Client: The target is the SpoIIAA-like protein from Agitococcus, and the chain shown may be only one domain of it.
Target sequence: MTVTVDFEANQLLVLRGSGILTHEEFTQSKQAVAALLKQHGKLAIMIVIEEDFSQLQELADWHDTELDAFIQQHVTSLAILGSEKWSAAAQLFFLSGLVAFPIKYFPLAHEPLARAWLMP
Starting antibody Fv, heavy chain prefixed H: and light chain L:, each numbered sequentially: VH: EVQLVESGGGLVQPGGSLRLSCAASGFTISSSYMHWVRQAPGKGLEWVARIDPKDGDTRYADSVKGRFTISADTSKNTAYLQMNSLRAEDTAVYYCAKTFGRRGGFTLSVWGQGTLVTVSS VL: DIQMTQSPSSLSASVGDRVTITCRASQDSYDGIPIVVAWYQQKPGKAPKLLIYWNILLASGVPSRFSGSGSGTDFTLTISSLQPEDFATYYCQQVRSEPVTFGQGTKVEIK

Here is the predicted structure of the unmutated complex.
């Protein structure tokens, strides 16, 4: 399993990605996130791009859906952790679709800072 | 297998018109952006136009604005380039290409083999 | 418009050589989002083929001797050990904004 989705203390959702992310896993992760947002309301999100994350396969089927619009409306803030090599691509991917809430990129070693930033 | 096949190229006189087709298979064209890129003989790649087949939004290079029209027919899974008021400098191989999806920028993940358009008196 | 300038325009190399091609963007960002590039290979009479996307990711089926790197305005394609099938023209492309723009190409020839 290359993606984990964890609901932590009220109002924080943590996704961790490693290895090669498949289209099926991405779709399943998005469905899990939407279900948690339906259950708990608006959440802050932390996405961790693990150091062994190597590839994102099958991007061709990725398009905006009503599910994507729902998710975007229920996020309060987004922190992304990863190595410097991912910084530009991650910002391109998420910011182009998520302009309504703050997004910040952190070095992978700075998870405590990202958690503090997500919590008011 | 994902494939793009261009057709409709040929010899045309200056001021003439030509319609190119790009038939897609192995994916649904509304899941990505569809692009036309051209290459004049011995020259580099030049972006021409793109369409989002889901909502019909289009963009054009300045060199073709007002003369070329990109379109898509999702029921036929095909994109088109209508080229009017053709000029000698439009002579090129015309490639159809697609992005991965509708997010993550404009990487052209799959290309057709191209169709030659020659504009000559 | 974001201009992409490749260097060199051409090079001669032998099988087994390490080859480096650079691409420079005229600016480091657009609307506050950093420039991101893709790399393509084109052989004579053939369509371009995607090699590298999002600066560093290998496209499906691309050999591991190809790698991408860079950030800001400067981006690099490296072929670690040139093979006979790698003699081709290589293009970079910025993928952040419209109009989509390509570098002018780098022809890699047999020495």
């Amino acid at each position: 399993m290359t993606v984990t989705v964890d609901f932590e203390a009220n109002q924080l959702l943590v996704l961790r990605g490693s290895g090669i992310l498949t289209h099926e896993e991405f779709t399943q992760s998005k469905q899990a996130v939407a279900a948690l947002l339906k259950q708990h309301g608006k959440l802050a999100i932390m996405i961790v791009i693990e150091e062994d994350f190597s590839q994102l396969q099958e991007l061709a089927d990725w398009h905006d859906t009503e599910l994507d619009a729902f998710i975007q409306q229920h996020v309060t803030s987004l922190a992304i952790l990863g190595s410097e090599k991912w910084s530009a691509a991650a910002q391109l991917f998420f910011l182009s679709g998520l302009v309504a809430f703050p997004i910040k990129y952190f070095p992978l070693a700075h998870e405590p800072l990202a958690r503090a930033w997500l919590m008011p | 297998e994902v494939q793009l096949v261009e057709s409709g190229g040929g010899l045309v006189q200056p001021g003439g018109s030509l319609r190119l087709s790009c038939a897609a298979s192995g994916f649904t064209i509304s899941s990505s952006y569809m692009h036309w890129v051209r290459q004049a003989p011995g020259k580099g790649l030049e972006w021409v136009a793109r369409i989002d087949p889901k909502d019909g939004d289009t963009r054009y290079a300045d060199s073709v604005k007002g003369r070329f029209t990109i379109s898509a027919d999702t029921s036929k899974n095909t994109a088109y380039l209508q080229m009017n008021s053709l000029r000698a400098e439009d002579t090129a191989v015309y490639y159809c290409a697609k992005t991965f999806g509708r997010r993550g920028g404009f990487t052209l993940s799959v290309w057709g083999q191209g169709t030659l358009v020659t504009v000559s008196s | 418009d974001i201009q992409m300038t490749q260097s060199p325009s051409s090079l001669s190399a032998s099988v087994g050589d390490r080859v480096t091609i650079t691409c420079r963007a005229s600016q480091d960002s657009y609307d506050g989002i950093p420039i991101v590039v893709a790399w393509y290979q084109q052989k004579p009479g053939k369509a371009p083929k995607l090699l590298i996307y999002w600066n560093i990711l290998l496209a499906s089926g691309v050999p591991s001797r190809f790698s991408g790197s860079g950030s800001g305005t400067d981006f690099t394609l490296t072929i670690s050990s040139l093979q006979p099938e790698d003699f081709a023209t290589y293009y970079c492309q910025q993928v952040r904004s419209e109009p989509v723009t390509f570098g002018q190409g780098t022809k890699v020839e047999i020495k």
Structures and outcomes alike are computed, not measured: the effect of each change is inferred from how a structure prediction model rates the interface. Would L:I33L help or hurt the interaction with the target?

Consultant: Hurt, by prediction, so the starting design remains the incumbent. L:I33 sits in the first light-chain loop, CDR-L1, where its side chain rests against the target's L92 and L95. With leucine there, the model no longer settles on a placement for the side chain. Both residues are nonpolar and of equal size, so the contacts don't explain the loss; at most, the site appears sensitive to side-chain shape.

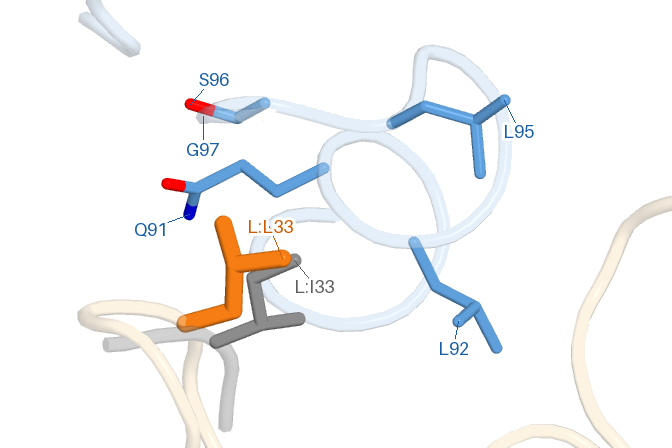
L:I33L near the target's L92 and L95, with the old side chain in gray, the new one in orange and the target's residues in blue. Dashes in these pictures mark polar contacts in a single prediction; the discussion ignores those that don't recur across predictions.

Client: The next round pairs two heavy-chain replacements, H:S31I in CDR-H1 and H:R103G in CDR-H3. Determine whether this variant retains, exceeds, or falls short of the binding of the incumbent.

Consultant: It is predicted to fall short, and neither replacement is carried forward. In the incumbent, H:S31 only grazes the target's A60, D61 and H63, while H:R103 forms a salt bridge with the target's D64. Neither new residue is placed reliably. Glycine has no charged side chain, so losing the pairing with D64 is a plausible reason for the decline. Still, the two replacements come together, and the round can't say how much either one contributes.

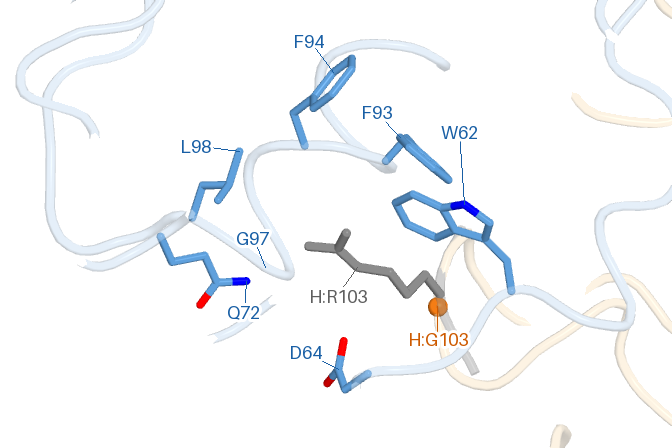
H:R103G, laid onto the earlier design's pose, near the target's D64, Q72 and F93.

Client: H:F100R, also in CDR-H3: keep or toss, binding-wise?

Consultant: Toss; binding is predicted to worsen. H:F100 lies against the target's L59, a nonpolar contact. The modelled position of the arginine is uncertain, so no replacement contact can be claimed. The likely reason is that a charged, flexible chain is a poor substitute for an aromatic ring against leucine. The incumbent keeps H:F100.

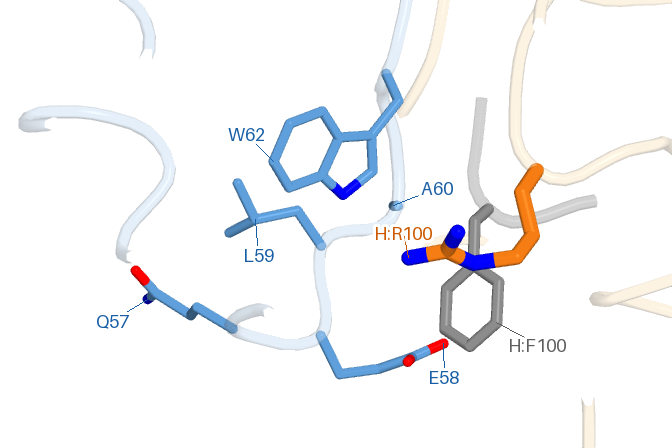
H:F100R near the target's E58, L59 and A60.

Client: Two replacements again, one on each chain: H:S31Y and L:I33H. With respect to the target, does this variant bind more tightly than the incumbent?

Consultant: Yes, it is predicted to bind more tightly, and both replacements enter the incumbent. H:Y31 now packs against the target's H63, where serine made only slight contact. L:H33 makes no lasting contact here, so the isoleucine's packing on L92 and L95 is given up. Elsewhere, H:R103 pairs with the target's D68 and its side chain hydrogen-bonds to the backbone of F93, while L:R96 packs on L92. The side-chain hydrogen bond from L:Y53 to the backbone of L56 disappears. Tyrosine's larger aromatic surface may well help, but the round doesn't separate it from the histidine.

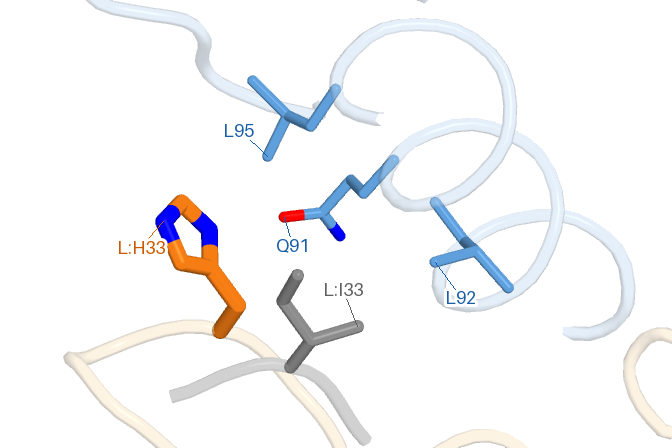
L:I33H near the target's Q91, L92 and L95.

Client: Moving to the second light-chain loop, CDR-L2: how does L:I56P compare with the incumbent in its affinity for the target?

Consultant: It is predicted to outperform it, and L:P56 is carried forward. Isoleucine packs on the target's K85 and W86; proline keeps only the W86 contact. Around it, L:Y53 regains its hydrogen bond to the backbone of L56, L:L57 packs on L56, and the backbone of L:S60 hydrogen-bonds to E58. On the heavy chain, H:F100 loses its contact with A60, and H:R103 loses both its packing on F93 and its hydrogen bond there. One inference is that proline, nonpolar and rigid, suits a loop resting on a tryptophan.

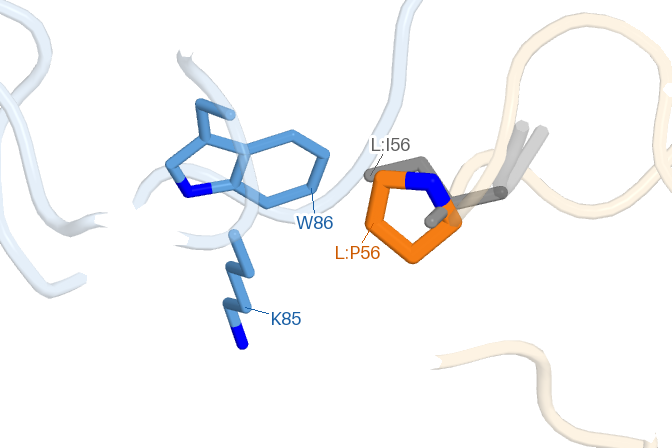
L:I56P near the target's K85 and W86.

Client: Is binding to the target preserved, improved, or reduced following L:S60D, a little further along the same loop?

Consultant: Reduced, according to the prediction, so L:S60 stays. The serine packs on the target's E58 and hydrogen-bonds to it through its own backbone. The aspartate instead uses its side chain to hydrogen-bond to the backbone of E58. H:F100 gains contact with A60 and L:Y53 with L59, while L:L57 lets go of Q55. These mixed changes don't explain the result. Placing a negative charge beside the negative E58 is one possible cost, but only a tentative one.

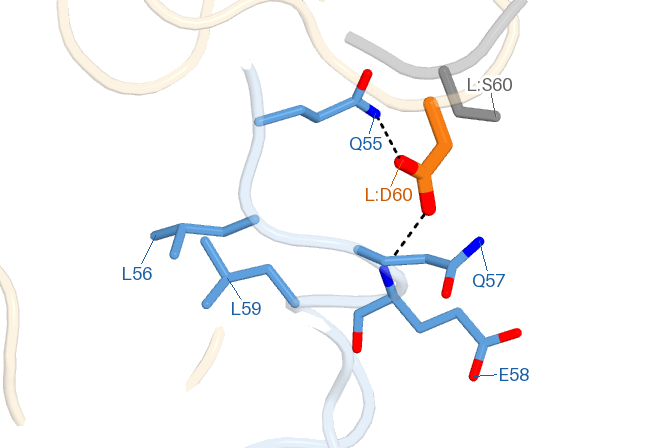
L:S60D near the target's L56, E58 and L59.

Client: Next come L:N55S and L:P56G, neighbours in CDR-L2, made together. Would they help or hurt the interaction with the target?

Consultant: Hurt, and by a large predicted margin; the incumbent is unchanged. L:N55 touches the target's K85 and A89 only lightly, and L:P56 packs on W86. Neither serine nor glycine holds any lasting contact with the target. The backbone hydrogen bonds from L:L58 to Q55 and from L:S60 to E58 also vanish, although H:R103 recovers its contacts with F93. Glycine offers no side chain to cover W86, which may matter, but this round can't divide the blame between the two positions.

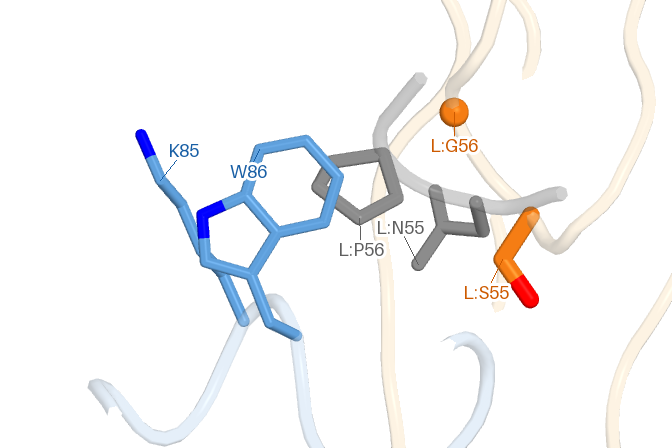
L:N55S and L:P56G near the target's K85 and W86.

Client: Determine whether L:P56S, on its own, retains, exceeds, or falls short of the incumbent's binding.

Consultant: It is predicted to fall far short, and L:P56 stays. This time the position is isolated. The proline's packing on the target's W86 has no dependable successor, because the model leaves the serine's placement unclear. Serine is small and polar, so it is probably a weak partner for the broad, largely nonpolar face of a tryptophan.

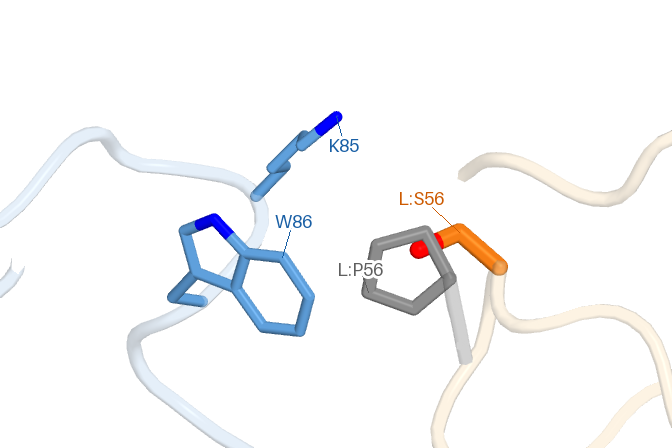
L:P56S near the target's K85 and W86.

Client: L:P56D at the same position: keep or toss, binding-wise?

Consultant: Toss; the predicted loss of binding is large, and the incumbent still carries L:P56. The target's K85 is close by, and an opposite charge might be expected to pair with it, yet no such contact can be read from the model, which doesn't fix the aspartate's position. The simplest inference is that a charged group can't replace nonpolar packing on W86.

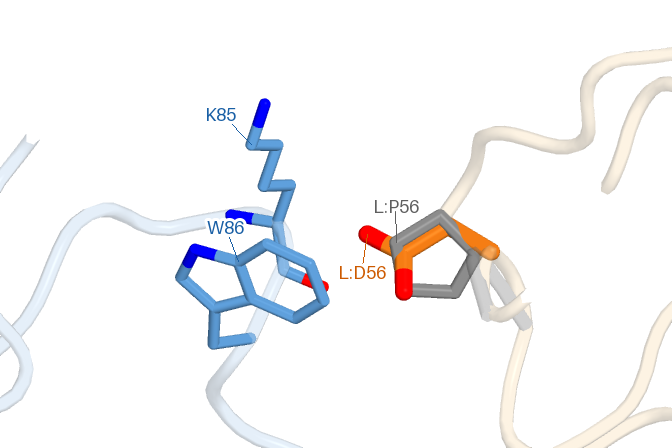
L:P56D, laid onto the earlier design's pose, near the target's K85 and W86.

Client: With respect to the target, does a variant with both H:G105F in CDR-H3 and L:L57I in CDR-L2 bind more tightly than the incumbent?

Consultant: No; binding is predicted to be far weaker, and both replacements are dropped. H:G105 makes only slight contact with the target's L92, whereas L:L57 packs on Q55, L56 and W86. Neither the phenylalanine nor the isoleucine has a trustworthy position. A bulky ring in place of glycine could crowd the interface, and isoleucine's different branching could disturb the packing, but nothing here separates the two.

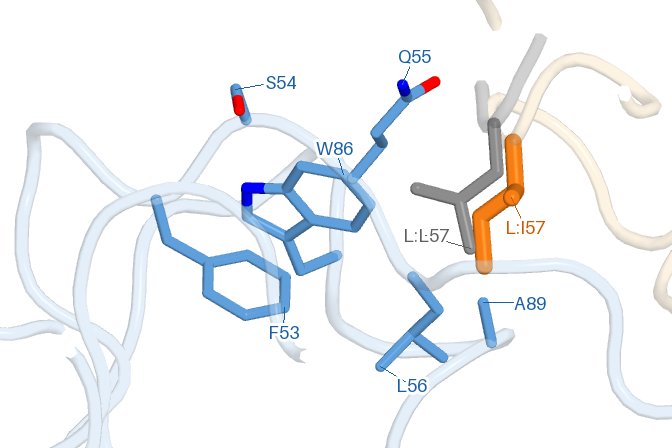
L:L57I near the target's Q55, L56 and W86.

Client: How does H:F100P compare with the incumbent in its affinity for the target?

Consultant: It is predicted to fall far short of it, so H:F100 remains. The phenylalanine packs on the target's E58 and L59; the proline merely grazes L59, W62 and H63. H:S109 picks up packing on A60 and L:Y53 on L59, but L:P34 loses Q91, L:L57 loses Q55, and L:Y53 gives up its hydrogen bond to the backbone of L56. Proline is nonpolar too, so the likely shortfall is the missing aromatic surface, which arginine at this position also lacks.

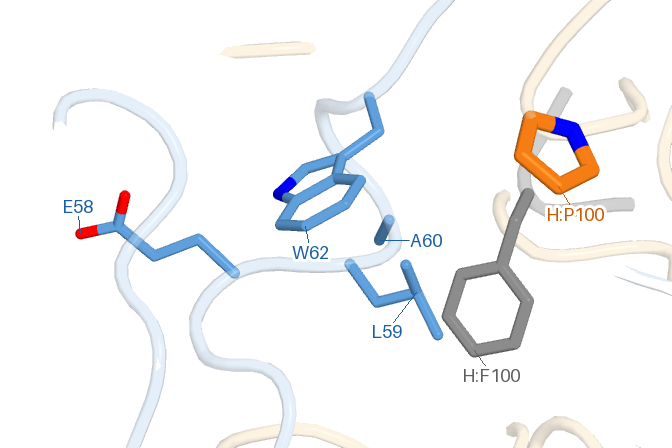
H:F100P near the target's E58, L59 and W62.

Client: Is binding to the target preserved, improved, or reduced following L:L57M?

Consultant: Greatly reduced, in the prediction, and L:L57 is retained. Leucine packs on the target's Q55, L56 and W86, while the methionine's placement is left unresolved. Both side chains are nonpolar, so polarity isn't the issue. Methionine is longer and more flexible, which may make it harder to hold in this spot.

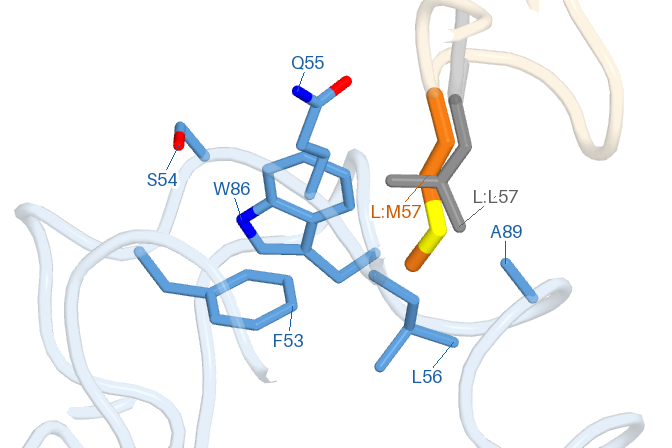
L:L57M near the target's Q55, L56 and W86.

Client: Would L:W54L, also in CDR-L2, help or hurt the interaction with the target?

Consultant: Help, with a large predicted gain, and L:L54 joins the incumbent. On its own contacts this looks surprising: the tryptophan packs on the target's A89, L92 and F93, and the leucine only brushes the same three residues. The gains appear on the heavy chain, where H:F100 packs on A60, and H:R103 packs on F93 and hydrogen-bonds to its backbone. L:S60 loses its packing on E58. A smaller side chain may leave its neighbours room to settle, though the contacts don't prove it.

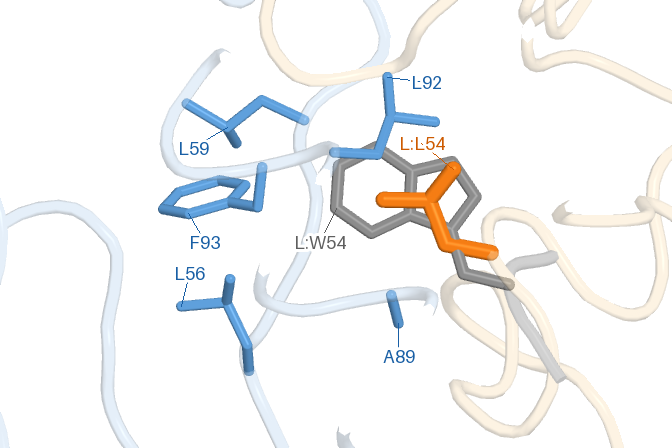
L:W54L near the target's A89, L92 and F93.

Client: Against this incumbent, determine whether L:S60D retains, exceeds, or falls short of its binding.

Consultant: It retains it; predicted binding is about the same, and the incumbent keeps L:S60. The serine's backbone hydrogen bond to the target's E58 gives way to side-chain hydrogen bonds from the aspartate to the backbones of E58 and L59, along with packing on E58. The new contacts plausibly offset the lost one. The same replacement is predicted to be worse when L:W54 is present, so its effect depends on the surrounding design.

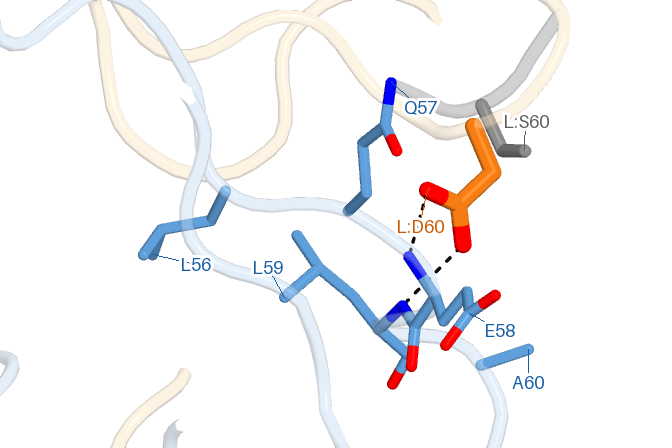
L:S60D near the target's E58 and L59.

Client: H:R102F in CDR-H3: keep or toss, binding-wise?

Consultant: Toss; binding is predicted to worsen, and H:R102 stays. The arginine forms a salt bridge with the target's D64, hydrogen-bonds to Q72 and packs on L95. The phenylalanine keeps only a light touch on L95. An uncharged ring can't pair with an acidic residue, which is the likely reason for the loss.

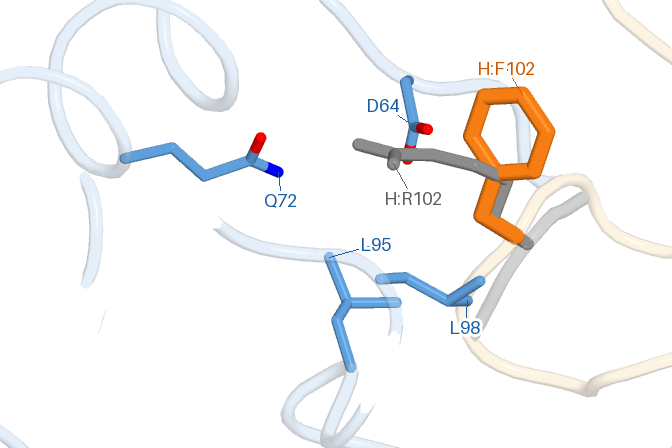
H:R102F near the target's D64, Q72 and L95.

Client: Which design stands as the overall best, and what separates it from the start?

Consultant: The incumbent from the L:W54L round, predicted to be far better than the starting design. It carries four replacements: H:S31Y, L:I33H, L:W54L and L:I56P.
Final design: VH: EVQLVESGGGLVQPGGSLRLSCAASGFTISYSYMHWVRQAPGKGLEWVARIDPKDGDTRYADSVKGRFTISADTSKNTAYLQMNSLRAEDTAVYYCAKTFGRRGGFTLSVWGQGTLVTVSS VL: DIQMTQSPSSLSASVGDRVTITCRASQDSYDGHPIVVAWYQQKPGKAPKLLIYLNPLLASGVPSRFSGSGSGTDFTLTISSLQPEDFATYYCQQVRSEPVTFGQGTKVEIK

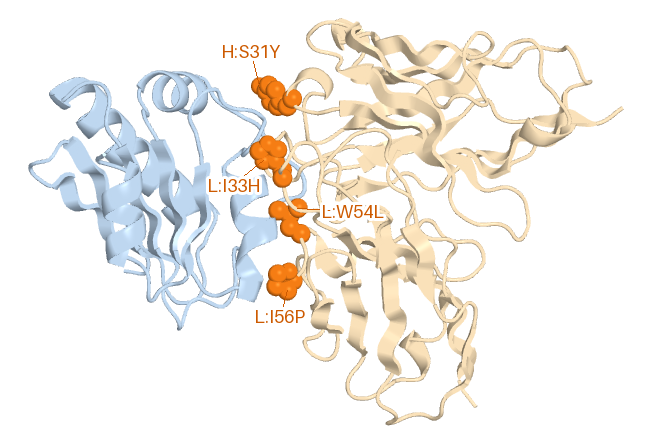
The whole final complex, with the target in pale blue, the binder in pale orange, and the side chains that differ from the start as orange spheres.

Client: What, then, does this target want from a binder?

Consultant: The predictions favor a light chain that covers the target's nonpolar helical surface and a heavy chain that pairs with its acids.

In CDR-L2, position 56 favors proline against W86. Serine and aspartate each cost a great deal there, as does glycine when paired with L:N55S. Position 57 favors leucine: methionine alone is far worse, and isoleucine is far worse alongside H:G105F. Position 54 favors leucine over tryptophan, a reminder that more contact from one residue needn't mean a better interface. Position 60 accepts serine; aspartate is neutral in the final setting but unfavorable in an earlier one.

In CDR-H3, position 100 wants phenylalanine along E58, L59 and A60, and both arginine and proline are worse. Position 102 wants arginine, which reaches D64 and Q72. H:R103 pairs with D68 in the final model, so its positive charge looks worth keeping, although its removal is tested only together with H:S31I.

Tyrosine at H:31 packs on H63, and histidine at L:33 meets S96 and G97 in the final model. They arrive together, so their shared benefit can't be divided; leucine at L:33 is unfavorable by itself.

What the predictions advise against is polar or charged side chains over W86, loss of the aromatic ring at H:100, and loss of the arginine facing D64. Whether the final design really binds remains unknown.